# Residue replacements in a minibinder against a metal-sensitive transcriptional repressor

The target is a metal-sensitive transcriptional repressor from the Terrabacteria group, or possibly one domain of it.

Target sequence: MNEHHHHAHENTKLIINRLSRAIGHLESVKKMVEDGRECSEILIQIAAVKSAVNNIGKLILQDHISHCIVNAVETGDKKVLDDLNRAIDQFIK

Starting binder sequence: SRRRELEEMREEMRRLARELGDEDLRLLYRMYVKIARAAGDDEATFRIAEAMYRQFMKVVERRLARQ

Here is the predicted structure of the unmutated complex.
């Protein structure tokens, strides 16, 4: 009966957990720079963090689409739809 | 294949947007097209396209229920 609410809570937890991992990973890369690690090694890790952060953004966008479209259309909230369109342009190439 | 699925969803959405003549459905369709073009083999982008399709279809259902 509460599966929709549980699913929404699970997406929030998933997003937060992925953010925490990305933060920890980025802190590790900062240390690699401080320690003078090879540039090619650092760039591999930067690319991985960049990819992880981008995928977090896509997950947030998917979650937003899944929860906001019908209400925005029914209430005529064009700002929500315009903001969504801009977010698609930012994160979807 | 995912490419075939994306095209099937696109064609259905295009037809419904035209038949209903609805500005919001046309906007959602254009958003879908941008997402689907970028999907390629990217699972995360494919899931976003699917989410848009499902929301589009929910709006369609509500419009048809009020006819």

All structures and binding outcomes here are predictions from models of the target–binder complex, not measurements.

## V59A

This replacement shortens Val59, which lies in the binder's third helix against target Val70 and Val73. For V59A, predicted binding is lower, and the starting design remains the parent. The variant cannot be placed reliably on the target. Alanine is probably too small to cover the nonpolar patch that these valines form.

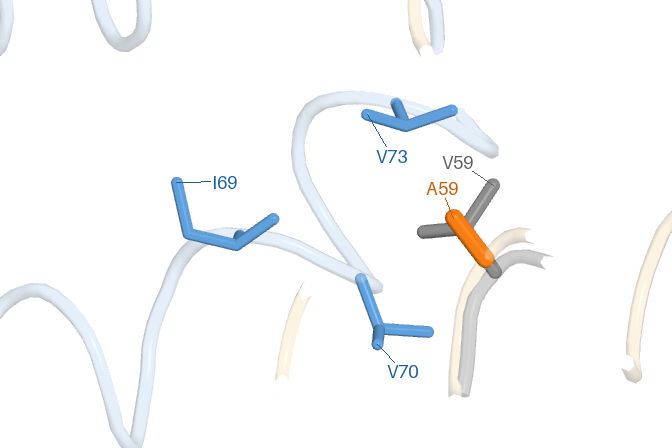
V59A laid onto the parent's pose near target Ile69, Val70 and Val73, with the old side chain gray, the new one orange and target residues blue. In every panel, a dashed line is a polar contact in that particular model; the text goes by what most predictions agree on, which may be fewer bonds.

## I48K

Binder Ile48, also in helix 3, rests against target Lys58, Leu61, Gln62 and Ile92. Following I48K, the target is predicted to be bound less well than by the parent, which is retained. The binder adopts a different pose, with its Lys48 beside target Val73 and Leu81. A positive charge is likely unwelcome at the original site, which is partly hydrophobic and already holds a target lysine.

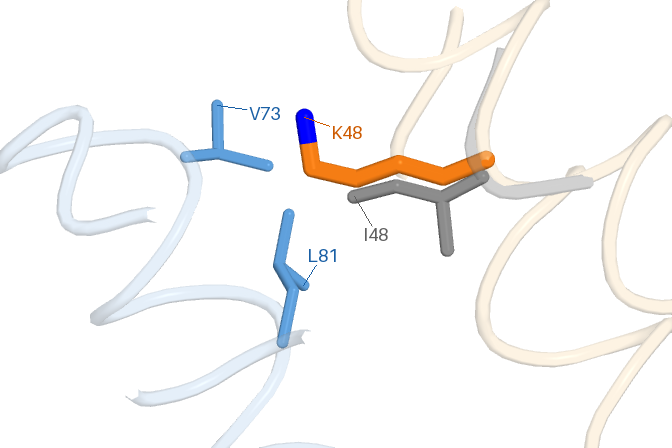
I48K near target Val73 and Leu81, with the parent laid onto the variant's pose.

## I48A

Here the same isoleucine, in contact with target Lys58, Leu61, Gln62 and Ile92, is cut back to a methyl group. If I48A is introduced, binding is expected to weaken, so the parent is unchanged. No dependable pose emerges. Alanine adds no charge, which suggests that the site also needs nonpolar bulk.

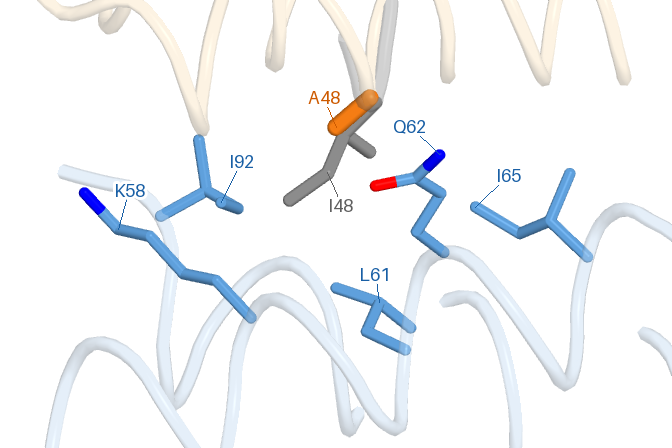
I48A laid onto the parent's pose near target Lys58, Leu61, Gln62, Ile65 and Ile92.

## V59I

Binder Val59, which touches target Val70 and Val73, is extended by one carbon. V59I is a probable improvement in modelled binding and becomes the parent. Ile59 keeps the same partners, while binder Ile35 loses contact with target Ile92. Given the alanine result, the larger side chain plausibly covers the valine patch more fully.

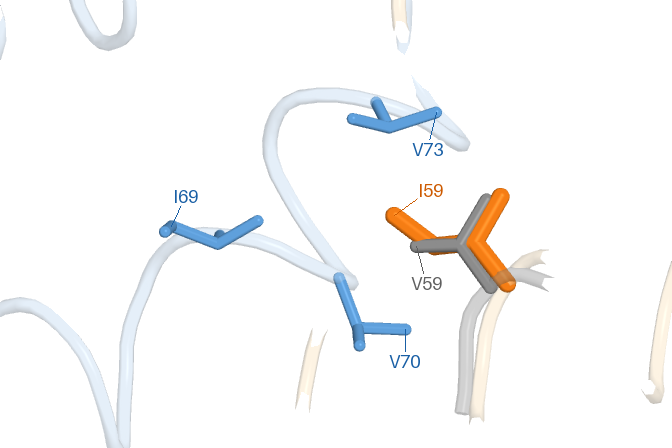
V59I near target Ile69, Val70 and Val73.

## K34T

Lys34, in the binder's second helix, forms a hydrogen bond with target Asn85 and a salt bridge with target Asp89. Adding K34T should make predicted binding much weaker, and it is not carried forward. The model finds no convincing placement for this variant. Threonine is short and neutral, so it cannot replace the salt bridge and probably cannot reach the asparagine.

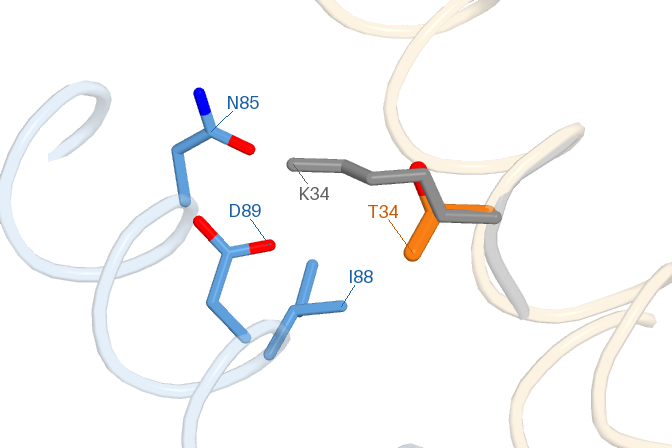
K34T laid onto the parent's pose near target Asn85, Ile88 and Asp89.

## F46L

Binder Phe46 belongs to helix 3 and makes no consistent contact with the target. For F46L, computed binding is steady, and the parent keeps its phenylalanine. Leu46 likewise stays clear of the target. Exchanging one hydrophobic residue for another outside the interface appears to matter little.

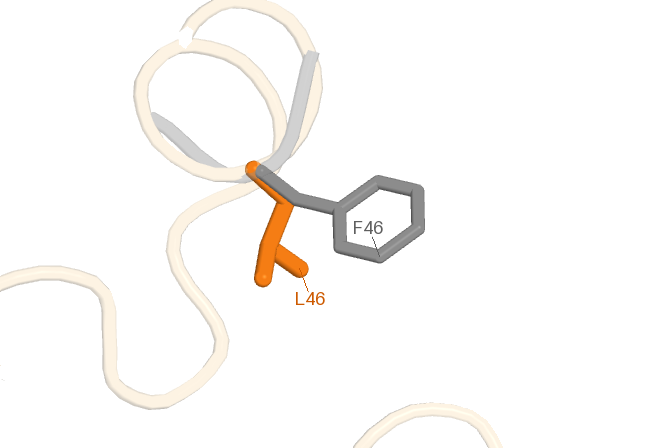
F46L, with no target residue close enough to be drawn.

## A51N

Binder Ala51, in helix 3, only grazes target Gln62, Ile65 and Ser66. Following A51N, the target is predicted to be bound better than by the parent, and this variant takes its place.

Asn51 hydrogen-bonds to the backbone and side chain of target Gln62 and to target Ser66, and lies against target Ile65. Elsewhere, binder Lys34 gains close contact with target Asp89, while binder Thr45 and Gln55 lose contact with target Ile92 and Ser66, respectively. The amide probably helps by reaching polar groups that alanine leaves unengaged.

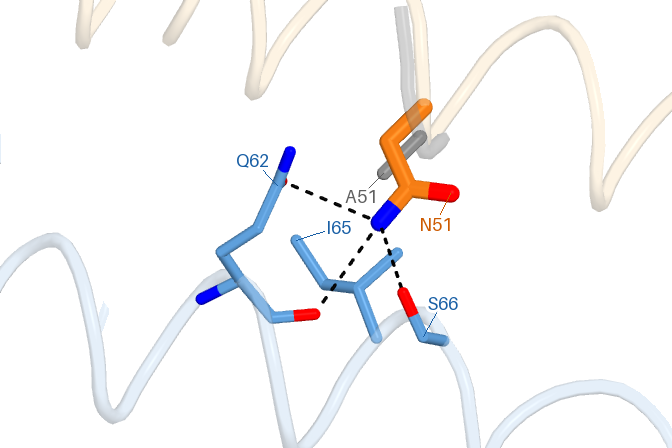
A51N near target Gln62, Ile65 and Ser66.

## M31I

Binder Met31 extends from helix 2 to target Leu81, Leu84, Asn85 and Ile88. If M31I is introduced, binding is expected to weaken sharply, and the methionine is kept. Ile31 touches only target Asn85, having lost the hydrophobic partners. Hydrophobicity alone thus seems insufficient: a long, flexible chain can reach surfaces that a shorter residue, branched near the backbone, cannot.

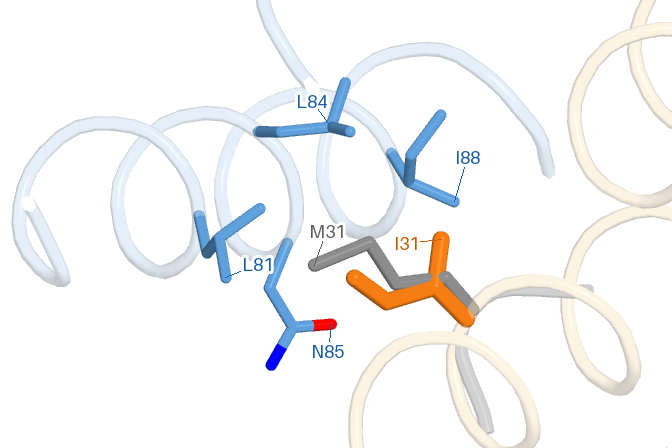
M31I near target Leu81, Leu84, Asn85 and Ile88.

## Q55G

In the parent, Gln55 of helix 3 lies against target Ile65 and Ile69, and this replacement removes its side chain. Q55G is a likely improvement in predicted binding and joins V59I and A51N in the new parent.

The backbone of Gly55 hydrogen-bonds to target Ser66, and binder Arg47 gains contact with target Gln62. Binder Met31 loses target Leu81, and binder Lys34 loses its close packing with target Ile88 and Asp89. Glycine usually destabilizes helices, but here it may let the binder's backbone approach the target more closely.

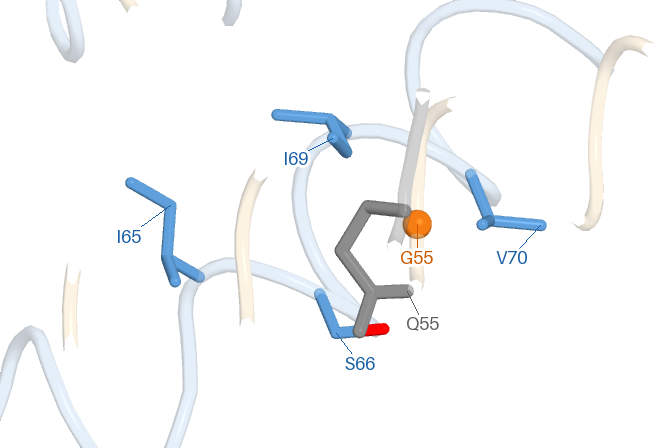
Q55G near target Ile65, Ser66, Ile69 and Val70.

## I48Q

Binder Ile48 now sits among target Lys58, Leu61, Gln62 and Ile65. Adding I48Q should make modelled binding far weaker, and the parent stands. The variant has no well-defined pose. Glutamine offers bulk without charge, but its amide is polar. Together with the lysine and alanine results, this suggests that the position needs both size and hydrophobicity.

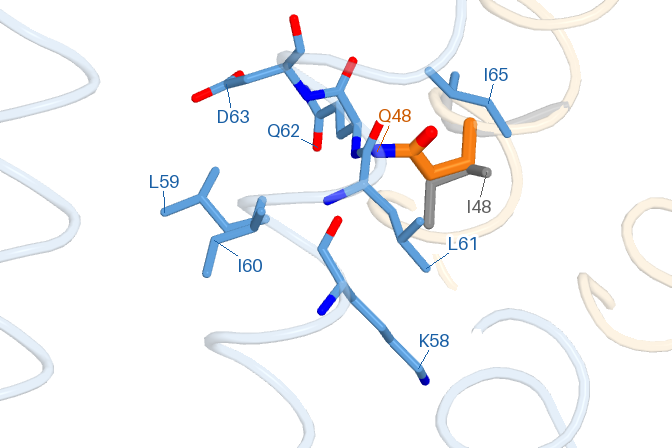
I48Q laid onto the parent's pose near target Lys58, Leu61, Gln62, Ile65 and neighboring residues.

## K58E

This replacement reverses the charge of the binder's own Lys58, a helix 3 residue touching target Val70. For K58E, predicted binding is essentially unchanged, and the replacement is not adopted. Glu58 maintains the contact with that valine. The interaction probably relies on the aliphatic stem common to both residues, whatever the charge at the tip.

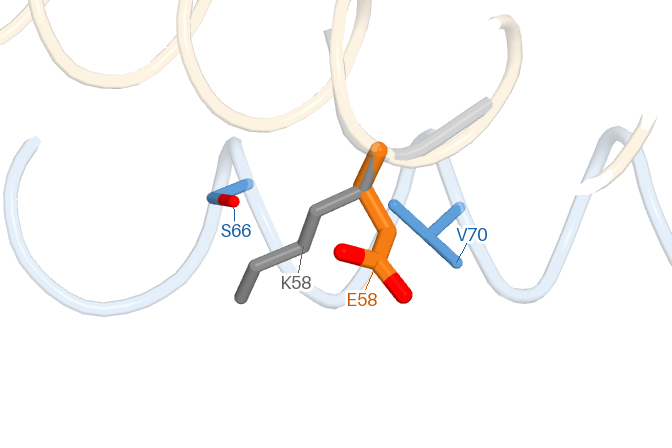
K58E near target Ser66 and Val70.

## D42E

Binder Asp42, in the loop between helices 2 and 3, forms a salt bridge with target Lys58. Following D42E, the target is expected to be bound about as well as by the parent, which keeps the aspartate. Glu42 preserves the salt bridge and also lies along the lysine. The loop seems able to present either acid, with no evident benefit from the added length.

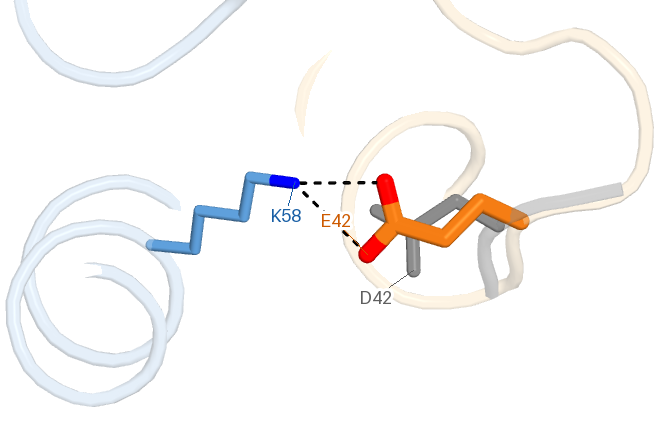
D42E near target Lys58.

## K58Y

Binder Lys58, in contact with target Val70, is exchanged for an aromatic residue. If K58Y is introduced, binding is predicted to weaken greatly, so the lysine stays.

Tyr58 meets target Val73 instead. Binder Asp24 moves from target Val73 to Lys78 and Leu81, and binder Leu27 picks up target Asn85. Binder Ala38 and Arg47 lose target Lys93 and Gln62, respectively. Because glutamate is tolerated here, the lost positive charge is an unlikely cause. More plausibly, the bulky ring shifts the binder along the target.

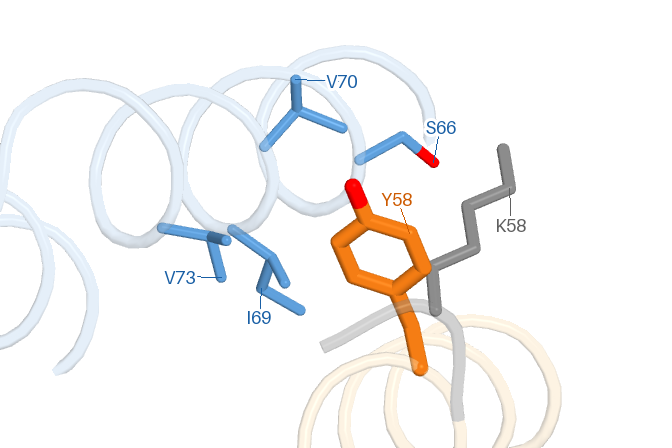
K58Y near target Ser66, Ile69, Val70 and Val73.

## M52K

Binder Met52 projects from the middle of helix 3 onto target Ile65 and Ile69. M52K is a probable severe impairment of modelled binding and is set aside. The position of this variant on the target is uncertain. Lysine is similarly long and flexible, but it would bury a charge against isoleucines that cannot compensate for it.

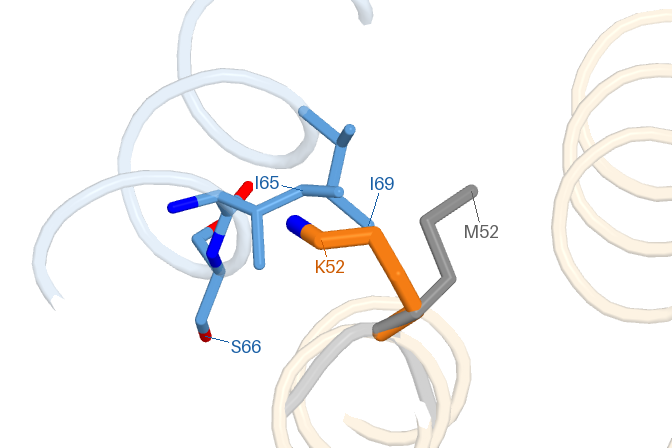
M52K laid onto the parent's pose near target Ile65, Ser66 and Ile69.

## D24P

Binder Asp24, near the start of helix 2, touches target Val73. Adding D24P should make predicted binding weaker, and the parent is retained.

Pro24 still touches that valine. Binder Thr45 gains a hydrogen bond to target Lys58, and binder Arg66 a salt bridge to target Glu74. However, the hydrogen bond from binder Gly55 to target Ser66 disappears, as does the packing of binder Met52 with target Ile69 and binder Arg62 with target Glu74. The local contact does not explain the result, although proline may alter how the helices sit.

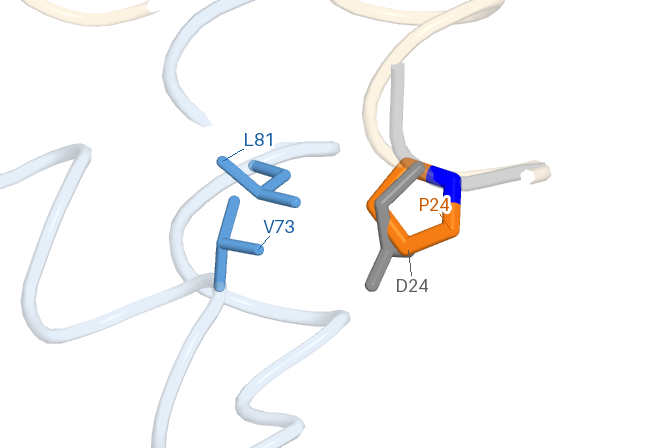
D24P near target Val73 and Leu81.

## R62E

Binder Arg62, toward the end of helix 3, lies against target Glu74 and forms a salt bridge with it. For R62E, computed binding is much lower, and the arginine is kept.

Glu62 places a negative charge close to target Glu74, probably turning attraction into repulsion. Binder Arg47, Ile48 and Gly55 also lose their respective contacts with target Gln62, Leu61 and Ser66. Contacts gained by binder Met31, Lys34 and Thr45 apparently do not compensate.

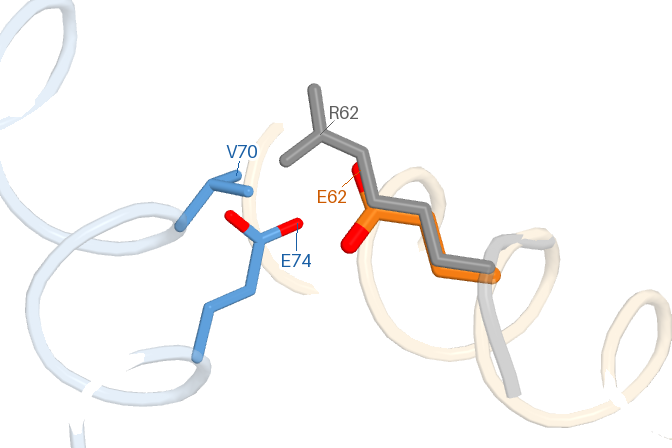
R62E near target Val70 and Glu74.

## I59V

Binder Ile59, which covers target Val70 and Val73, is returned to the starting residue. Following I59V, the target is predicted to be bound less well than by the parent, so isoleucine remains. Val59 touches the same valines, which points to closeness of fit as the difference. The preference for isoleucine persists with A51N and Q55G present.

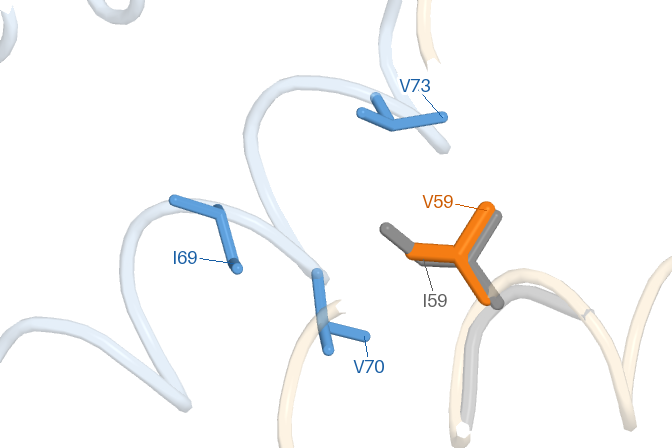
I59V near target Ile69, Val70 and Val73.

## Final design and target preferences

The best design carries A51N/Q55G/V59I. Its predicted binding is far better than that of the starting design, and its interface is modelled with confidence.

Final binder sequence: SRRRELEEMREEMRRLARELGDEDLRLLYRMYVKIARAAGDDEATFRIAENMYRGFMKIVERRLARQ

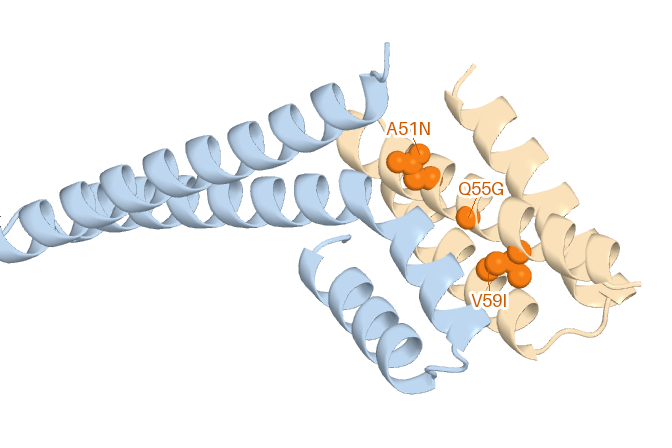
The whole final complex, with the target pale blue, the binder pale orange and the side chains that differ from the start as orange spheres.

The predictions favor a binder whose second and third helices cover the target's exposed hydrophobic residues with well-fitted nonpolar side chains. Binder Ile48 meets target Leu61 and Ile65, binder Met52 meets target Ile65 and Ile69, and binder Ile59 meets target Val70 and Val73. Binder Met31 supplies the long, unbranched chain that reaches target Leu84 and Ile88.

Near target Gln62 and Ser66, the models favor asparagine at binder position 51, which retains its hydrogen bond to the Gln62 backbone, and glycine at position 55. Complementary charges flank the hydrophobic contacts: binder Lys34 pairs with target Asp89, binder Arg62 with target Glu74, and either acid at binder position 42 with target Lys58. Binder position 58 accepts lysine or glutamate, and position 46 accepts phenylalanine or leucine.

In the binder, the predictions argue against smaller residues at positions 48 and 59, polar or charged residues at 48, and lysine at 52. They also disfavor isoleucine at 31, a short neutral residue at 34, a bulky ring at 58, proline at 24 and an acid at 62.